Side-chain choices in a minibinder for an actinomycete oxidoreductase

This site on an NAD(P)-dependent oxidoreductase from Actinomycetes mixes charged side chains, small hydrophobic patches and glycine-containing loops. A binder has to cover the nonpolar parts without leaving buried polar groups short of partners.

Target sequence: MSDHGIGSVGMAGLGAMGAPIARHLVGAGRDTMVFDRNRSTVDELVGAGARAAGSTAELGGCDVVLVIVPSDEDVLEVSAAVLAAAEPGSALLICSSVTPETCHRVEAEAGGTGVAVLDAALTGGVRGAENGEVVLLVGGEEAVLDRVRPALVPWTKAVHHLGPLGSGQVGKTVNNLCHWGQITAIVEAMRLGRDLGVEPAKLRRALLDGVAASATLAQLELMRFTWYRKDLANAFRMADGVGQDLPVAHTAREVMEGITVAGVAELFGGPVA

Starting binder, 72 residues with two helices: SERRKALLEQLEQIEEDFLQQVAKLAEVFAKKMEKTDSSETKAELLQSFMQIVENAYDDYKYRKENVEWKLN

Folding the sequences together gives this model.
């Protein structure tokens, strides 16, 4: 590491996304300190070479702290504890899917501490995190992002600076709008193709060579359908704030009610290996 | 009472839908596994199958919790 170096990385939240990210950090030889209420997950990472934090506040001693917890309220609570113990010159990255307003509240709390705040929204799903191929969408000061990049390399495929603080969360919402729109369009189209006598699995293989290709099409039955209501509600709230209507998203929300994981698996005859 | 009855029927339907999904998934994967020769490919398909079952369970749990919230 240079004299600007990132020596230690703290992580709050070891769920489906956080745990594999922490493993990649440890595997790359990073001094990695972890905290989660689930002790068994912490113990597994300590066994792999991480250090356990006794509290979220202890993470404040790290050069970079990644916050990957479920809710806006959790982000605010964890960030406040980290900031109270944080050293000037460190950075706090909000990786949780939260509103831009929550990001700005964390930044306001960081005022006067010398701690830089970025939002760093995760895309690529759980499989992306497991493979070290997260696509990260970042809002905040670009100079801060440049400084913390060494802590991101072990677990990301790509890192994109989108604008000021909160821009990563906007990018995440735009990604989700495309995702849910694609799912509904793909399922409808494949059902039509099937009913016209063409096997969906054969169609998928052909379409992946052309303009209809997407990660969503390639791996549809392996994706989680759990959060479409939350994702689209967030998008509608943001759109209302700028007076924009989202008719495709509205239709997608309703169409998703008739789409199930099993139905998609059956449609394609099971997953591709 | 009418509203509560409808919610309980909805909860019952959600449980029945999940059971049907599990049965369908088992059928789909049995057919796929029969047509697969390589033990290494079979292991990969099994990992994918387990993820798909987990995804179906997460959807069921989410839908169930939403209805239960309305009952309280």
């Amino acid at each position: 590491m240079s004299d600007h170096g990132i020596g230690s990385v703290g992580m709050a939240g070891l769920g489906a996304m956080g745990a594999p990210i922490a493993r990649h950090l440890v595997g790359a030889g990073r001094d990695t300190m972890v905290f989660d209420r689930n002790r068994s997950t912490v113990d597994e990472l300590v066994g792999a070479g991480a250090r356990a934090a006794g509290s979220t506040a202890e993470l404040g001693g790290c050069d970079v702290v990644l916050v990957i917890v479920p809710s806006d309220e959790d982000v605010l609570e964890v960030s406040a504890a980290v900031l109270a113990a944080a050293e000037p010159g460190s950075a706090l990255l909000i990786c949780s899917s939260v509103t831009p307003e929550t990001c700005h509240r964390v930044e306001a709390e960081a005022g006067g501490t010398g701690v830089a705040v970025l939002d760093a929204a995760l895309t690529g799903g759980v499989r992306g995190a497991e493979n070290g191929e997260v696509v990260l969408l970042v809002g905040g000061e670009e100079a801060v992002l440049d400084r913390v990049r060494p802590a991101l390399v072990p677990w990301t495929k790509a890192v994109h600076h989108l604008g000021p603080l909160g821009s990563g969360q906007v990018g995440k919402t735009v990604n989700n709008l495309c995702h849910w729109g694609q799912i509904t369009a793909i399922v409808e189209a494949m059902r039509l193709g099937r009913d016209l006598g063409v096997e969906p699995a054969k169609l998928r293989r052909a379409l992946l060579d052309g303009v209809a290709a997407s990660a969503t099409l390639a791996q549809l039955e392996l994706m989680r359908f759990t959060w479409y209501r939350k994702d689209l509600a967030n998008a509608f709230r943001m759109a209302d704030g700028v007076g924009q209507d989202l008719p495709v998203a509205h239709t997608a929300r309703e169409v998703m009610e008739g789409i199930t994981v099993a139905g998609v698996a059956e449609l394609f005859g099971g997953p591709v290996a | 009472s009418e509203r509560r009855k409808a919610l309980l029927e909805q909860l019952e339907q959600i449980e029945e839908d999940f059971l049907q999904q599990v049965a369908k998934l088992a059928e789909v994967f049995a057919k796929k596994m029969e047509k697969t020769d390589s033990s290494e490919t079979k292991a990969e398909l099994l990992q994918s199958f387990m993820q798909i079952v987990e995804n179906a369970y997460d959807d069921y749990k989410y839908r169930k919790e939403n209805v239960e919230w309305k009952l309280n």

All structures and binding effects here were computed, and none was measured. Each candidate was made from the best design so far, called the reference, and compared with it. Residues belong to the binder unless marked as the target's.

1. Q51->L and A56->S changed helix 2, where Q51 grazed target R127 and L222, and A56 rested against target V261. The pair was predicted to improve binding and became the reference. L51 settled onto target L222, S56 barely reached target V261, and the pose shifted, bringing Q21 and L25 against that valine. Matching leucine with leucine probably helped, though the effects of the two edits could not be separated.

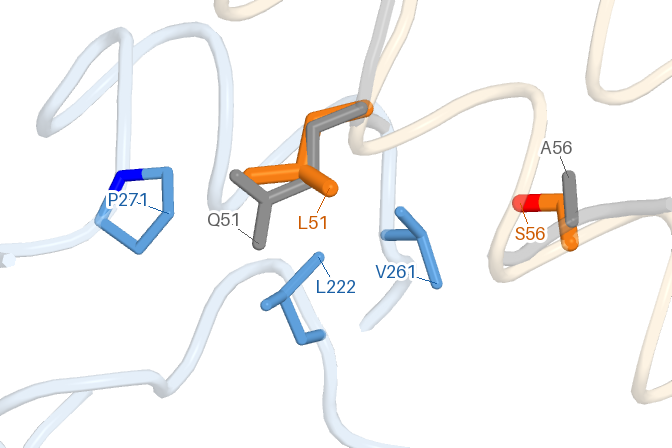
Q51->L and A56->S near target L222, V261 and P271, with the old binder laid onto the new pose (old side chains gray, new ones orange, target residues blue). Throughout, dashed lines are the polar contacts of just the one model drawn; the text follows the consensus of the predictions, so the two can differ.

2. K32->L came with I52->R. In helix 1, K32 touched target E266 and G269 and hydrogen-bonded to the former's backbone, while I52 in helix 2 lay against target E221. The result was a large predicted loss, and both edits were dropped. No reliable pose emerged, so contacts could not explain it, but forcing a long, charged arginine into a packing position was a plausible cause.

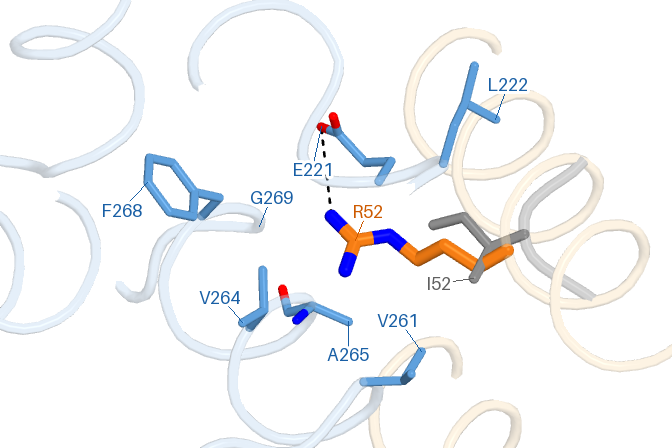
I52->R among target E221, L222, V261 and neighboring residues.

3. K24->R and N72->H replaced a helix 1 lysine that skimmed target A262 and the terminal asparagine, which touched target R37. Predicted binding was about the same, so the reference stayed. R24 only brushed target T260 and A262, and H72 kept the same partner, suggesting that neither added much.

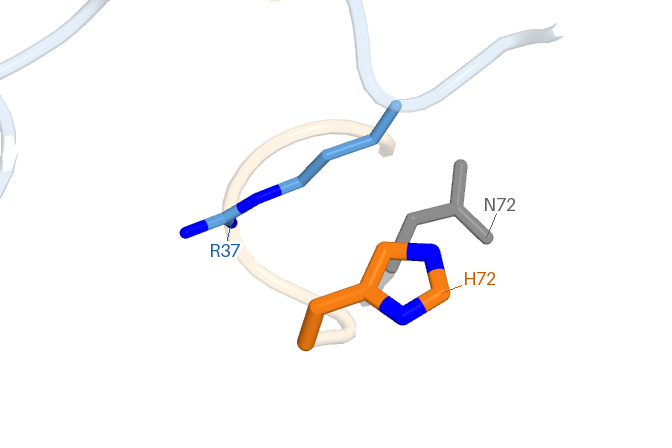
N72->H beside target R37, with the old binder laid onto the new pose.

4. N55->Y altered a helix 2 residue that touched target L222 and hydrogen-bonded to its backbone. This candidate was expected to be a stronger binder and was carried forward. Y55 spanned target L222 and R127, while E54 and D58 gained salt bridges to that arginine. The broad ring likely repaid the lost hydrogen bond by covering more surface and helping to position the arginine.

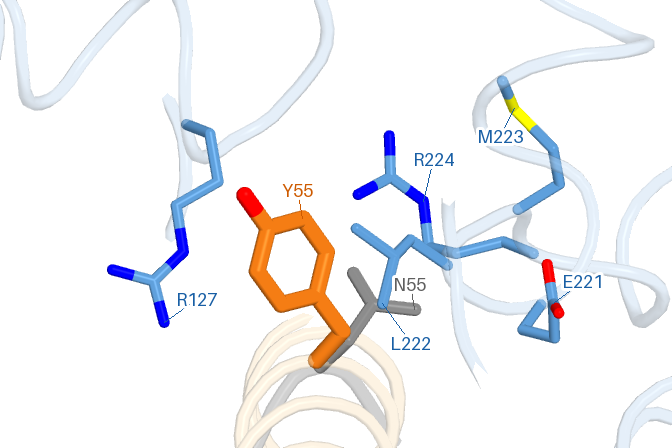
N55->Y with target R127 and E221 through R224.

5. K24->E was paired with K61->R. K24 had only glancing contact with target A262, and K61 in helix 2 had no stable partner. A predicted gain made this the new reference. E24 remained peripheral, but R61 formed a salt bridge with target E130, and K32 added hydrogen bonds to the backbone of target A265 and G269. Arginine's reach and forked charged group offered the simplest explanation, although neither edit was tested alone.

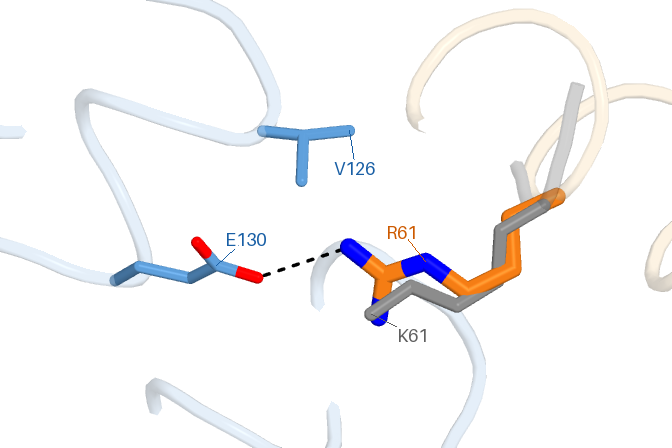
K61->R near target V126 and E130.

6. F29->H and Y55->I replaced F29, which sat on target G269 from helix 1, and Y55, which covered target R127 and L222. They were predicted to impair binding severely and were not kept. H29 made no lasting contact, and E44 and L45 left target P271. I55 still reached both of tyrosine's partners, plus target R224. Poorer packing by the more polar histidine, removal of the tyrosine ring, or both could have been responsible.

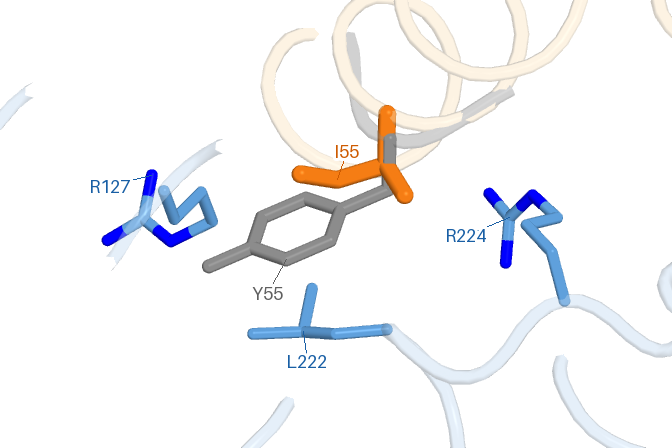
Y55->I beside target R127, L222 and R224.

7. E44->R reversed the charge of a helix 2 residue lying against target P271. The prediction hardly moved, and the reference was retained. R44 found no steady partner, and L45 also lost the proline, so this patch of contact probably contributed little.

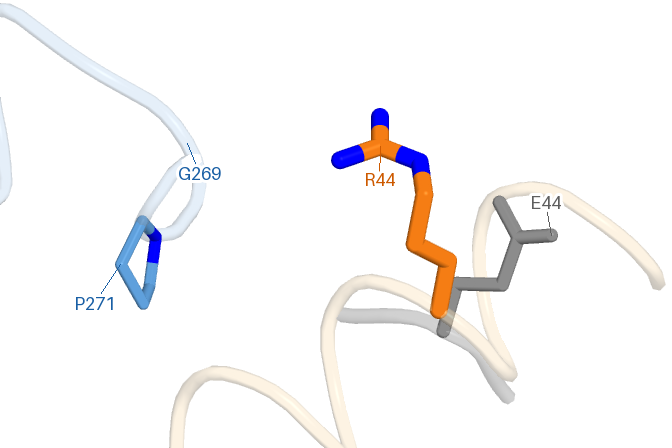
E44->R near target G269 and P271.

8. W69->Q changed the end of helix 2. W69 nestled among target D36, R37, V69, P70 and D74, hydrogen-bonding to the last of these. The candidate was expected to be a much weaker binder and was set aside. Q69 kept a backbone hydrogen bond to target R37 and added a bond to target D36, but packed only against target P70. A flexible amide apparently could not replace the large indole in this pocket.

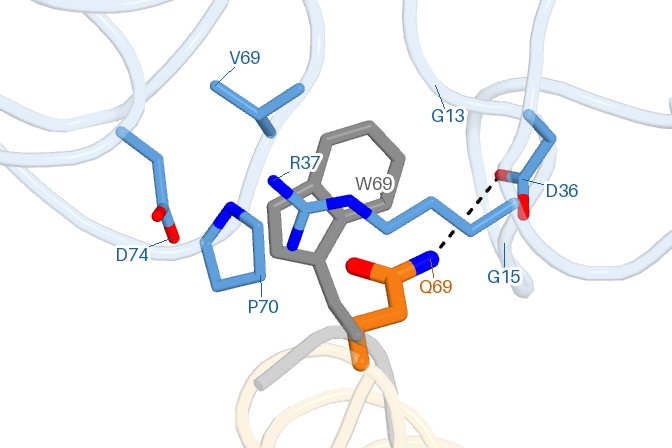
W69->Q among target D36, R37, V69, P70 and D74.

9. E54->W and W69->T replaced the helix 2 glutamate paired with target R127 and the same pocket tryptophan. The outcome was a predicted loss, leaving the reference in place. W54 leaned on the arginine without a salt bridge, and T69 touched only target P70. An underfilled pocket was again the likely cost, though the accompanying edit prevented a clean comparison of threonine with glutamine.

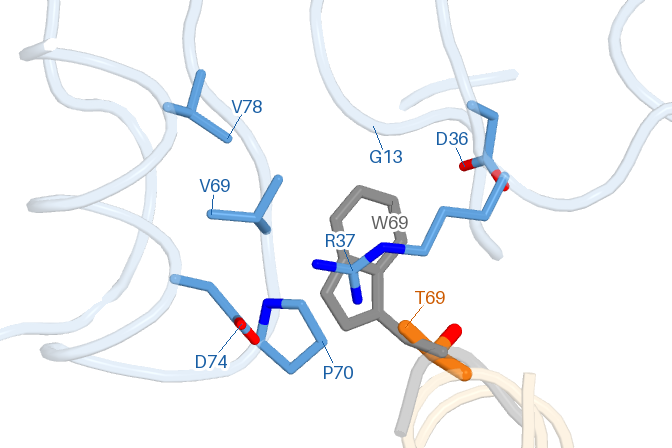
W69->T among target G13, D36, R37, P70 and V78.

10. K32->L was combined with L51->F. K32 hydrogen-bonded to the backbone of target A265, E266 and G269, and L51 contacted target L222. Binding was predicted to be essentially unchanged, and neither edit was kept. L32 lost those bonds but still touched target G269, F51 stayed on target L222, and S48 gained contacts with target P271 and V272. Tolerance of leucine here pointed to I52->R as the likelier problem in candidate 2.

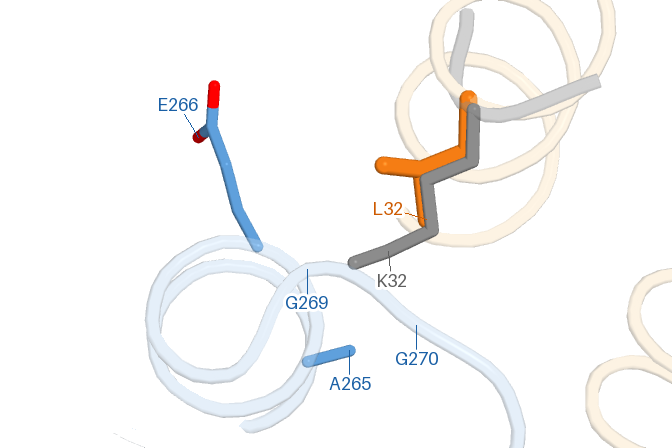
K32->L beside target A265, E266, G269 and G270.

11. Q21->N and Y55->S shortened Q21, which met target V261 from helix 1, and Y55, which lay over target R127 and L222. The predicted loss was large, so the reference stood. N21 lost steady contact. S55 touched target L222 and bonded to its backbone but no longer reached target R127, whose salt bridge with E54 also disappeared. This fitted a role for the ring in holding that arginine, although Q21->N may have shared the blame.

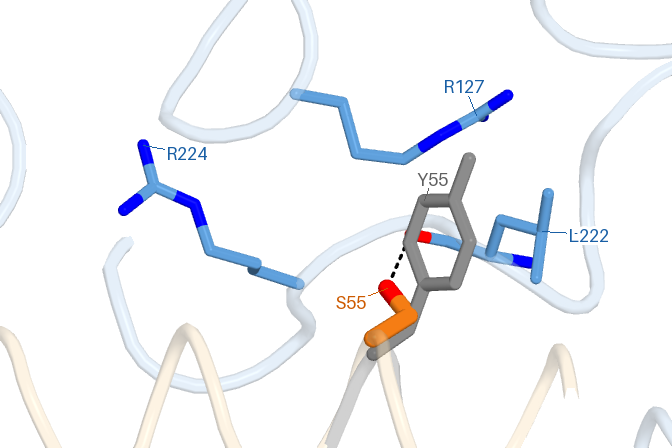
Y55->S with target R127, L222 and R224.

12. E54->S and E65->S removed two acids from helix 2. E54 formed a salt bridge with target R127, while E65 touched target G15 and A16 and bonded to the latter's backbone. Together the edits were predicted to improve binding, and both were adopted. S54 hydrogen-bonded to the arginine, S65 kept the backbone bond, and W69 gained contact with target G13. Serine may have supplied polar contacts at a lower desolvation cost, at either position or both.

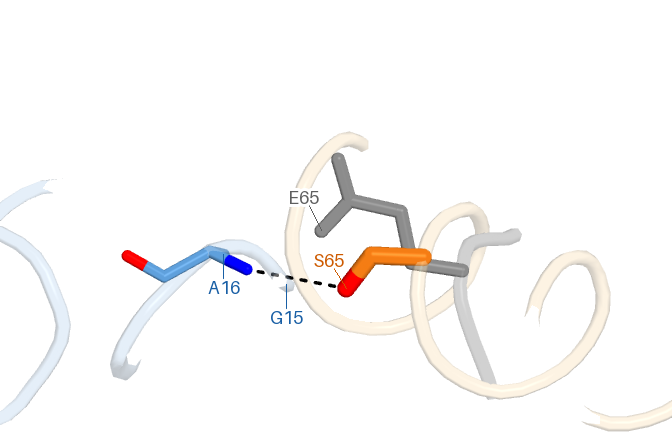
E65->S against target G15 and A16.

13. Q21->E and M33->I edited helix 1, where Q21 rested on target V261 and M33 had no consistent target contact. The candidate was expected to bind about as well as the reference and did not replace it. E21 kept the valine contact and added a salt bridge to target R224, while I33 remained unengaged. The new ion pair perhaps only offset the cost of stripping water from its charges.

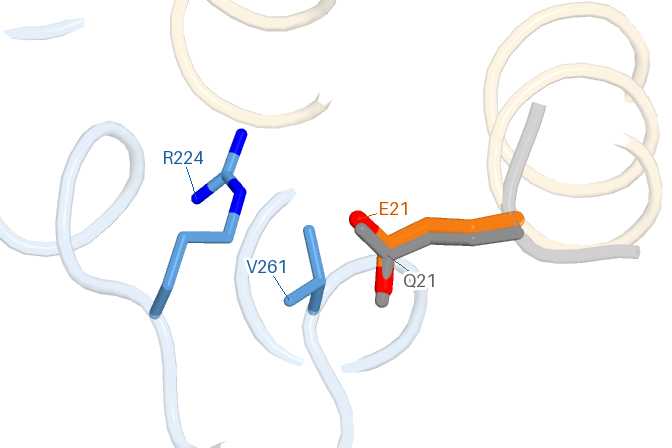
Q21->E near target R224 and V261.

14. R63->L changed a helix 2 residue lying against target T226 and W227. It was neutral in the prediction, and R63 stayed. L63 kept both contacts, suggesting that the arginine contributed through its hydrocarbon stem more than its charge.

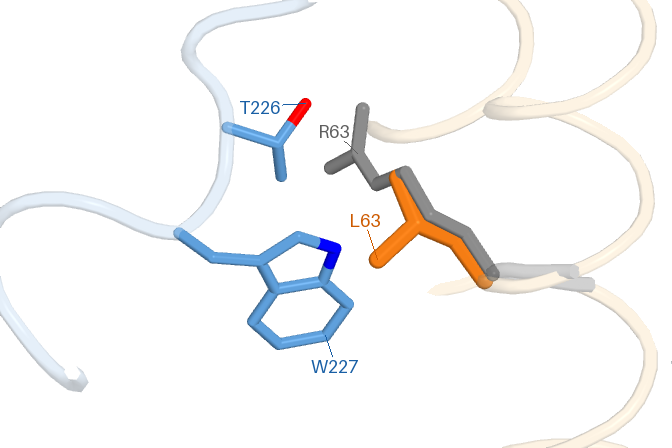
R63->L beside target T226 and W227.

The best design was candidate 12, expected to be a far stronger binder than the start, with a confidently modelled interface. It carried K24->E, Q51->L, E54->S, N55->Y, A56->S, K61->R and E65->S.

Final sequence: SERRKALLEQLEQIEEDFLQQVAELAEVFAKKMEKTDSSETKAELLQSFMLIVSYSYDDYRYRKSNVEWKLN

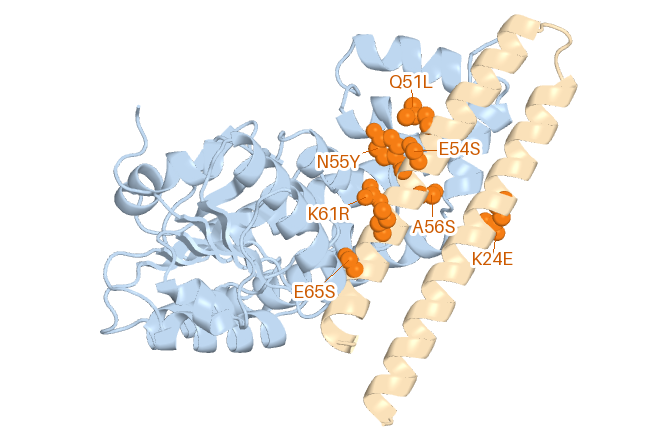
The final complex, with the target pale blue, the binder pale orange and side chains that differ from the start as orange spheres.

For this target, the predictions favored an interface carried mainly by helix 2. The clearest preferences were aromatic: W69 filling the pocket around target R37 and P70, and Y55 spanning target R127 and L222. Paired edits gave less direct support for hydrophobic residues at 51 and 52, arginine at 61 facing target E130, small hydrogen-bonding residues at 54 and 65, and retaining the packing of Q21 and F29 in helix 1. Positions 24, 44, 63 and 72 appeared more permissive. The predictions argued against shrinking either aromatic anchor, probably against placing arginine at 52, and against assuming that an extra salt bridge must help.